Student: One glutamate stands out in this site, sitting on a target strand and meeting three binder side chains at once. The target is a DUF2283 domain-containing protein from an unclassified Deinococcus, and the binder is a nanobody.

Target sequence: MEIRIDEQANAAYIRLASGKVHETRTVGEFHVDYARSGKVLGIEILGLRQYLEKHGSIKIPPRLLQQANAA

Starting nanobody: QVQLVESGGGLVQAGGSLRLSCAASGSTDSIYQMGWYRQAPGKQRDFLAVIRVGDYTTYADSVKGRFTISRDNAKNTAYLQMNSLKVEDTAVYYCAATTEEDPAKYYWGQGTQVTVSS

Folding the sequences together gives this model.
Amino acid sequence: MEIRIDEQANAAYIRLASGKVHETRTVGEFHVDYARSGKVLGIEILGLRQYLEKHGSIKIPPRLLQQANAA
Amino acid sequence: QVQLVESGGGLVQAGGSLRLSCAASGSTDSIYQMGWYRQAPGKQRDFLAVIRVGDYTTYADSVKGRFTISRDNAKNTAYLQMNSLKVEDTAVYYCAATTEEDPAKYYWGQGTQVTVSS
Repeated sequence: MEIRIDEQANAAYIRLASGKVHETRTVGEFHVDYARSGKVLGIEILGLRQYLEKHGSIKIPPRLLQQANAA
Repeated sequence: QVQLVESGGGLVQAGGSLRLSCAASGSTDSIYQMGWYRQAPGKQRDFLAVIRVGDYTTYADSVKGRFTISRDNAKNTAYLQMNSLKVEDTAVYYCAATTEEDPAKYYWGQGTQVTVSS
């Protein structure tokens, strides 16, 4: 798992798996990238400062982590 | 390796419309997402809209319903249609892009000024 932050874009990207992105869906406050298989590849937070003010830290739902590890 | 050039900015009356364009060049085959941001004097750069694969779009609440992002993949160009403009929309508008190789590394254009007069 790799977390990259761009302060100017006020965004974080969490890379969970390698693969080609097929689609993106909104899951709560996250923008989640999926492979064609349905595997979660990455998660973007747009509005990172506001997210951290509200939540204190980045809190990834366990279901998304499970979907990143699926074969 | 991605260069972005914005155009279409200018002076417009409140209530009016503008369409911004962002032409991408360089390693454009790897572009994963394109988006628009703006920055007013003395303020932080604000997210406005992004478009990704499958034409997935996300908008900031402040512009939802008034602004529309679109793209022409053949021209490697993103557009921002801005309707019902307000004086508060006055800012420098920046095009942004990230790549499939590193979706977290943002490339920026030099900006285009939009001024909305009452």

Tutor: That is target E44, met by binder Q33, R52 and Y106, with each chain numbered sequentially rather than by an antibody scheme. All structures and effects here come from computation, not from experiment.

Student: What does R52S do in the binder's CDR2?

Tutor: It is predicted to be severely damaging. Arginine rests against target T24 and forms salt bridges with D33 and E44, whereas the serine candidate has no reliable placement on the target. Serine is probably too small to cover this patch of strands.

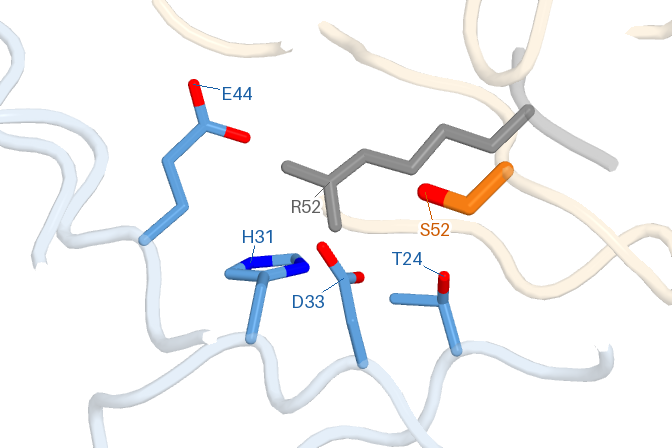
R52S near target T24, H31, D33 and E44, with the old side chain gray, the new one orange and target residues blue. Each close-up shows one of several predicted models, with close polar atoms joined by dashes; only those that persist from model to model count as bonds in the text.

Student: And E100Q, in CDR3?

Tutor: That is predicted to be tolerated, with little change, so the starting design remains the current lead. A salt bridge to target K20 gives way to packing against V21 and a hydrogen bond to its backbone. Binder R52 also loses its bridge to target D33, so gains and losses may cancel.

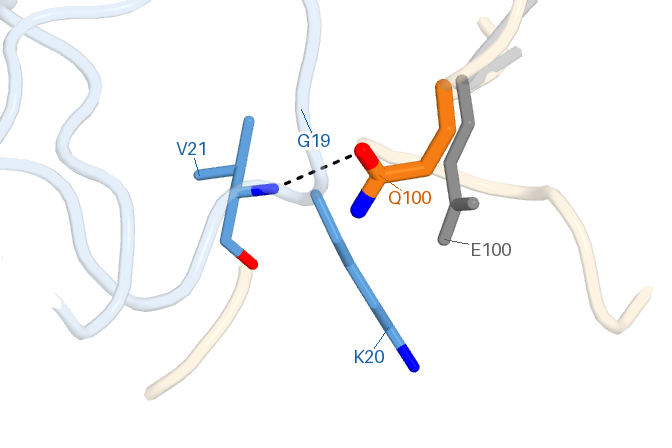
E100Q beside target G19, K20 and V21.

Student: What about R52F?

Tutor: The edit is predicted to be advantageous and enters the current lead. Both salt bridges go, but the ring lies against target T24, H31 and L46, and the binder's framework gains contacts with target N10 and R49. Covering this surface apparently matters more than carrying a charge here.

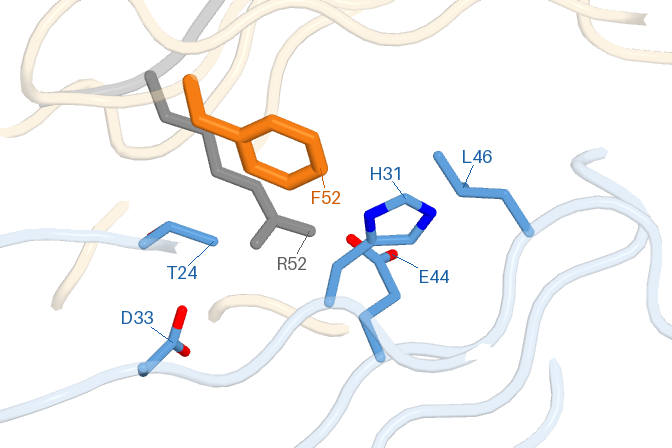
R52F among target T24, H31, D33, E44 and L46.

Student: With F52 in place, how does E100Y fare?

Tutor: The prediction is strongly damaging. Glutamate only grazes target K20 and V21 in this lead, and tyrosine finds no lasting partner. Binder D46 also loses its contacts with target N10 and Q50, though the local changes hardly explain so large a drop.

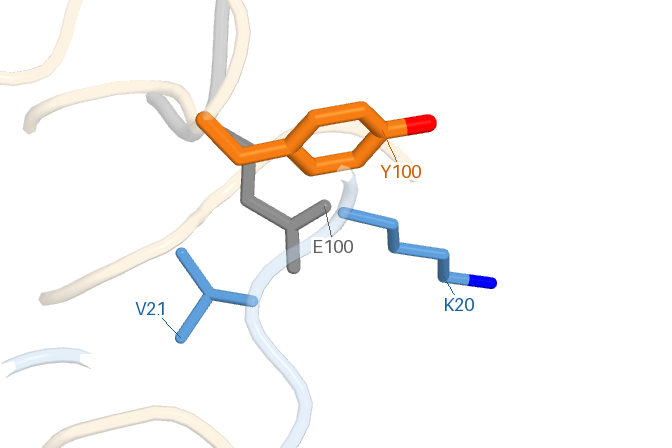
E100Y with target K20 and V21.

Student: And E100Q on this background?

Tutor: Here it is predicted to be advantageous, and it is kept. Glutamine again packs against target V21 and hydrogen-bonds to its backbone, its amide offering a donor that glutamate lacks. The likely difference is that there is now no salt bridge to give up.

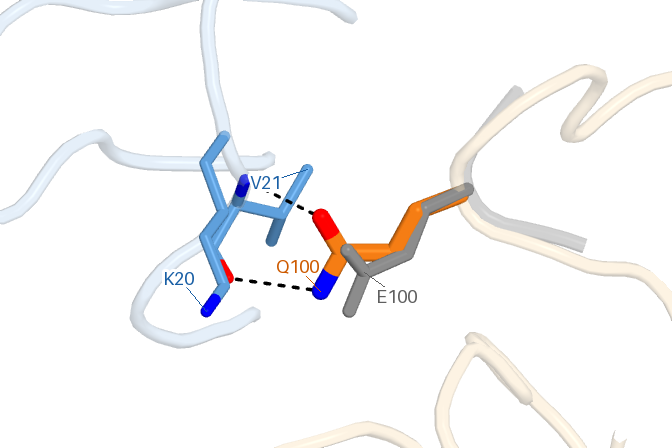
E100Q alongside target K20 and V21.

Student: What happens with D102G, further along CDR3?

Tutor: It is predicted to be heavily damaging. Aspartate pairs with R4 on a target strand, while glycine merely brushes R15. Losing that charge pair is the likely cost, perhaps along with a floppier loop.

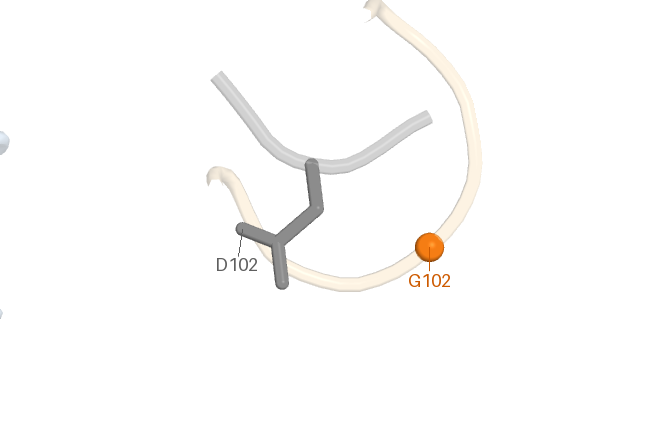
D102G, with the old binder laid onto the new pose and no target residue close enough to draw.

Student: How about Y106R, in the same loop?

Tutor: This candidate is predicted to be damaging. Tyrosine lies against target D6 and A9 and hydrogen-bonds to E44. Arginine keeps the A9 contact and forms salt bridges with both acids, but binder F52 and Y56 lose some packing. An aromatic ring seems to suit this spot better than a flexible, charged chain.

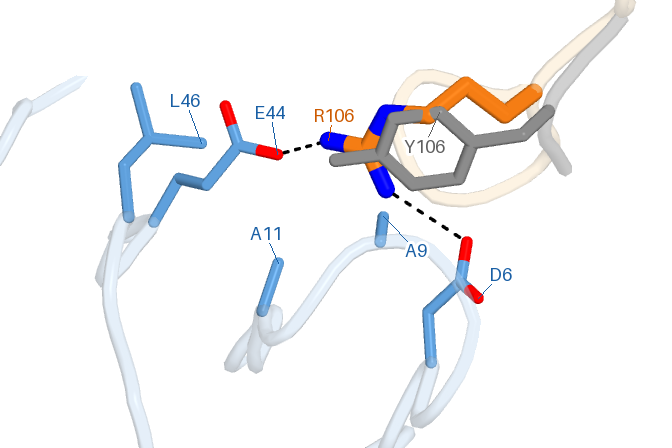
Y106R among target D6, A9, A11, E44 and L46.

Student: Suppose V53Y in CDR2 comes with Y106F?

Tutor: Together they are predicted to be very damaging. Valine skims target V21 through T24, whereas the new tyrosine settles on H22. Phenylalanine trades the hydrogen bond to target E44 for contact with A11, and binder Q100 lets go of target V21. This candidate alone cannot assign the blame.

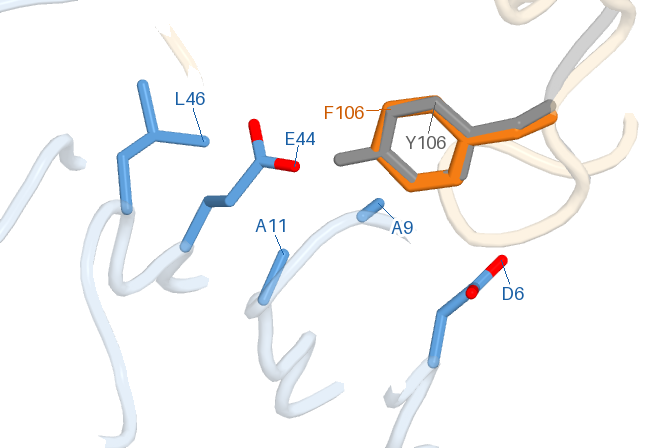
The Y106F edit with target D6, A9, A11, E44 and L46.

Student: What of Q100N with D102Y?

Tutor: A strongly damaging effect is predicted. The shorter asparagine loses the hydrogen bond to target V21's backbone. Tyrosine reaches target E2 and R15 but gives up the R4 salt bridge, and binder A104 slips off R4 too. Either edit could be responsible.

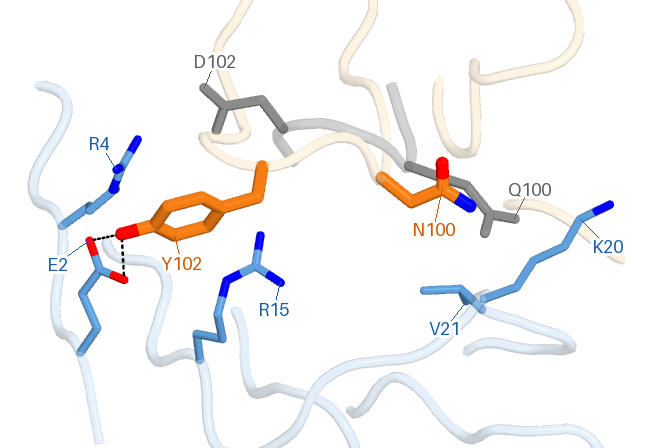
Q100N and D102Y near target E2, R4, R15, K20 and V21.

Student: And Q100F with D102E?

Tutor: This pair is also predicted to be severely damaging. Phenylalanine still touches target V21 but cannot make glutamine's hydrogen bond. Glutamate keeps the negative charge yet loses the bridge to target R4, which suggests that length matters, although the two effects are not separated.

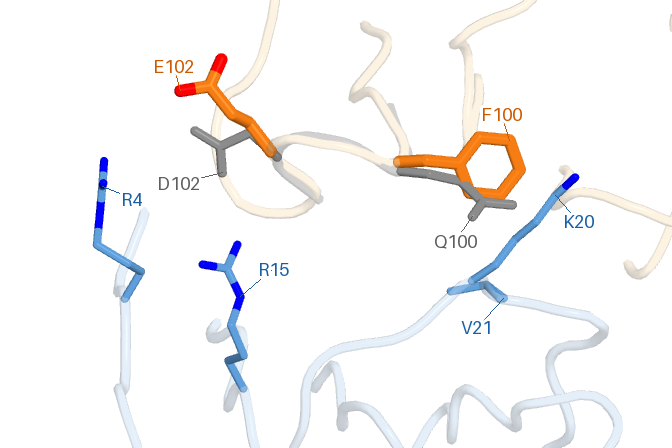
Q100F and D102E near target R4, R15, K20 and V21.

Student: What follows from Y32R in CDR1, together with V53I?

Tutor: The combination is predicted to be advantageous, and both edits join the current lead. Tyrosine hydrogen-bonds to target D33, while arginine forms salt bridges with D33 and E44, the acids that binder R52 pairs with in the starting design. Isoleucine, like valine, only skims the target. Binder Q33 loses its bond to target E44, and binder Q100 gains a backbone bond with target V21. Restored charge pairing is a plausible reason, but neither edit is tested alone.

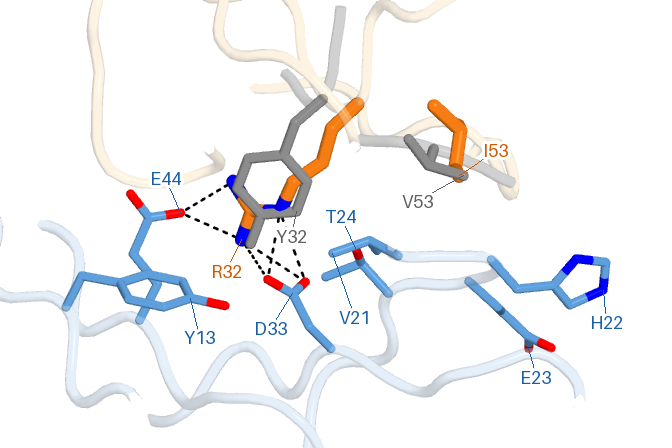
Y32R and V53I with target Y13, V21 through T24, D33 and E44.

Student: With R32 present, what does F52S do?

Tutor: It is predicted to be damaging. Serine keeps contact with target T24 but loses H31 and L46. As with R52S, the position appears to need a large side chain.

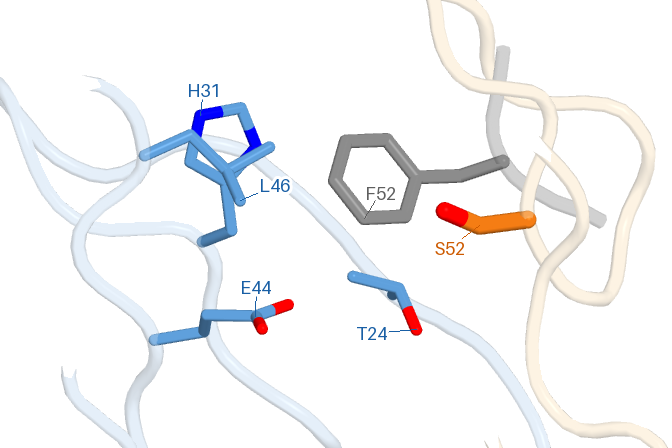
F52S beside target T24, H31, E44 and L46.

Student: And Y106F by itself?

Tutor: It is predicted to be tolerated, about level with the current lead, and is not adopted. The hydrogen bond to target E44 disappears while packing spreads from A9 to D6 and A11, so the hydroxyl looks dispensable. That casts suspicion on V53Y in the earlier pair, though the background differs.

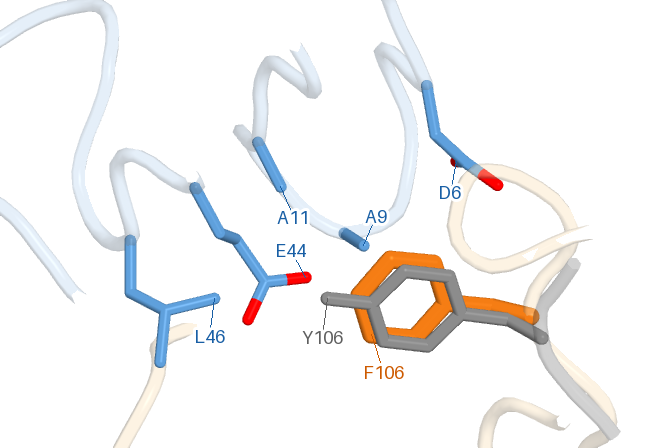
Y106F among target D6, A9, A11, E44 and L46.

Student: How does P103M in CDR3 turn out?

Tutor: The prediction is heavily damaging. Proline sits against target Y13 and V21. Methionine touches target E2, I3, R4, Y13 and R15, but the nanobody docks differently. Proline's rigid ring may hold the loop in a shape that extra contacts cannot replace.

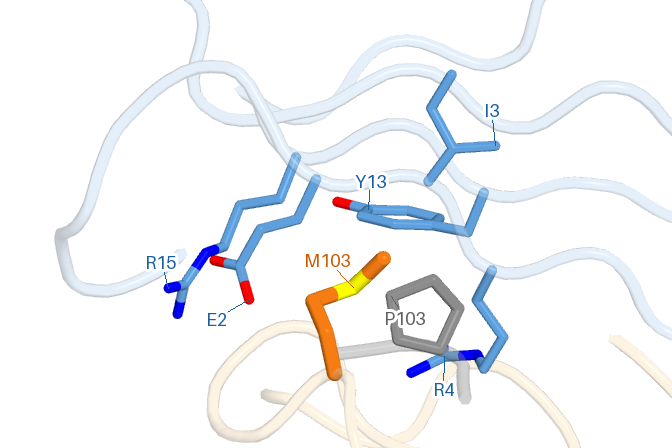
P103M with target E2, I3, R4, Y13 and R15, the old binder laid onto the new pose.

Student: And P103W?

Tutor: Tryptophan is predicted to be damaging. It keeps target Y13 and adds E2, R4 and R15, but leaves V21, with which binder R32 and Q100 also lose contacts. That again suggests a preference for compact proline.

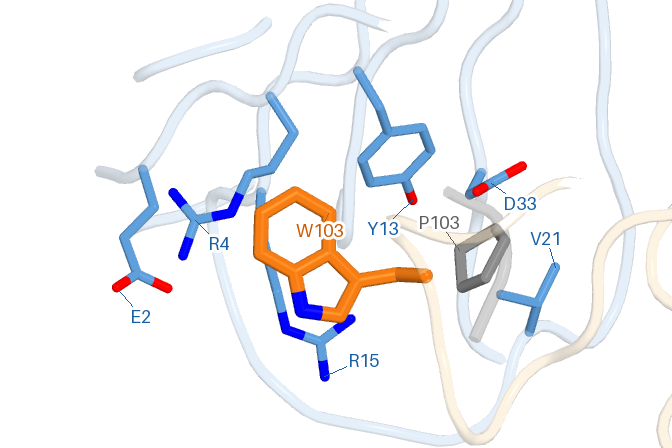
P103W near target E2, R4, Y13, R15, V21 and D33.

Student: What about A104W with Y106K?

Tutor: These CDR3 edits are predicted to be very damaging. Alanine touches target R4 and Y13, while the bulkier tryptophan keeps only R4. Lysine pairs with target D6 but gives up A9 and E44. Crowding at 104 and the missing ring at 106 could both contribute.

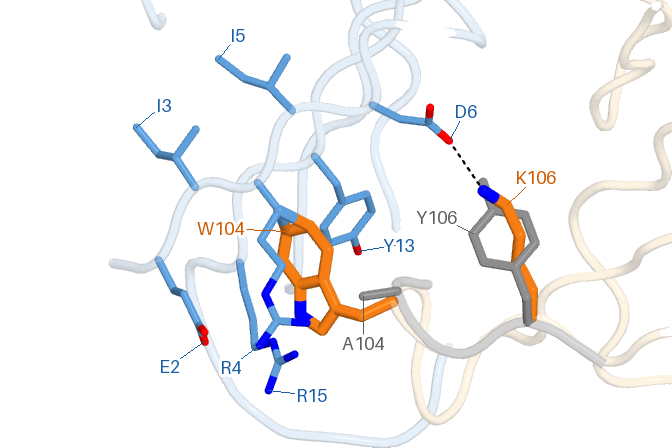
A104W and Y106K with target E2 through D6, Y13 and R15, the old binder laid onto the new pose.

Student: And I53T combined with P103W?

Tutor: This candidate is predicted to be severely damaging. Threonine grazes only T24 of the target stretch that isoleucine skims, and tryptophan again trades target V21 for E2, R4 and R15. The drop exceeds that of P103W alone, so the smaller, polar threonine probably adds a cost.

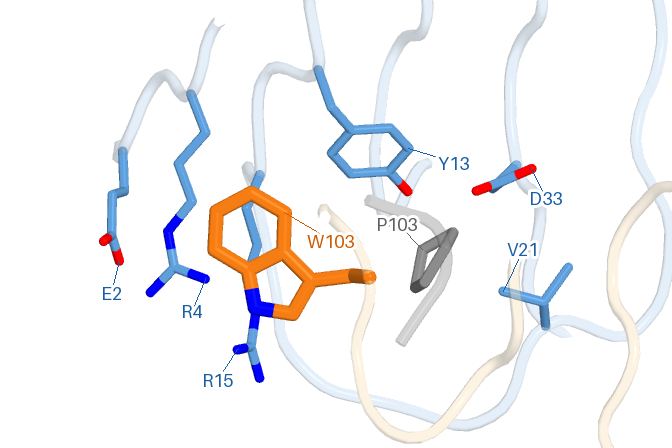
The P103W edit with target E2, R4, Y13, R15, V21 and D33.

Student: What does Y56H in CDR2 do alongside Y106F?

Tutor: The pair is predicted to be advantageous, and both are kept. Where Y56 rests on target R25, histidine also packs against T26 and hydrogen-bonds to it. F106 again exchanges the bond to target E44 for packing on D6 and A11. Binder I53, T58 and W108 gain hydrogen bonds to target T24, T26 and Q8 respectively, while some contacts with target V21 and R49 go. Since Y106F alone is neutral, histidine probably supplies the gain, by itself or in concert with F106.

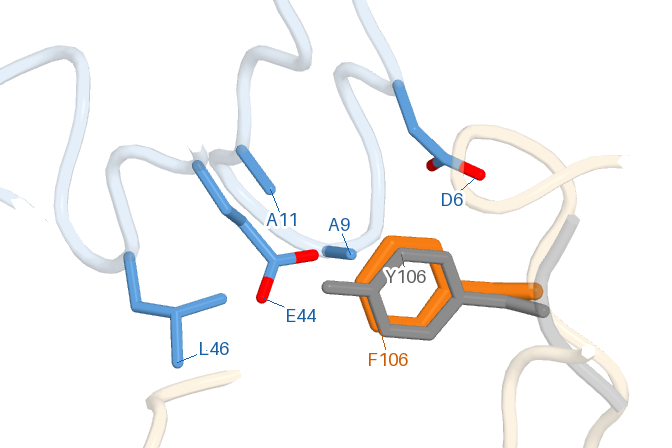
The Y106F edit beside target D6, A9, A11, E44 and L46.

Student: Which design comes out best overall?

Tutor: That one, carrying Y32R, R52F, V53I, Y56H, E100Q and Y106F. Together these edits are predicted to be highly advantageous over the start, and the interface is modelled with confidence.

Final nanobody: QVQLVESGGGLVQAGGSLRLSCAASGSTDSIRQMGWYRQAPGKQRDFLAVIFIGDHTTYADSVKGRFTISRDNAKNTAYLQMNSLKVEDTAVYYCAATTQEDPAKFYWGQGTQVTVSS

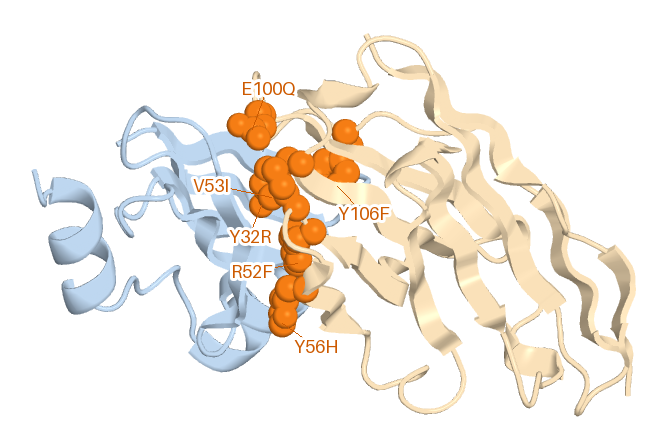
The whole final complex, target pale blue and binder pale orange, with side chains that differ from the start as orange spheres.

Student: So what does this target want from a binder?

Tutor: The predictions favor an arginine facing target D33 and E44, supplied from binder position 32, with a phenylalanine at 52 covering target T24 and H31. Nearby, they favor a branched hydrophobic residue at binder position 53 and a histidine at 56 bonding to target T26, though the evidence at 32, 53 and 56 comes from paired edits.

In CDR3, they favor Q100 against the backbone of target V21, D102 paired with target R4, compact P103 and A104, and an aromatic ring at 106 over target D6, A9 and A11. The unedited framework residues Y37, R45 and W108 hold the target's Q8 and A9 loop.

They disfavor shrinking binder position 52, placing a ring at 100, losing the aspartate at 102, replacing the proline with something bulky, or putting a positive charge at 106, even when the new side chain makes extra contacts.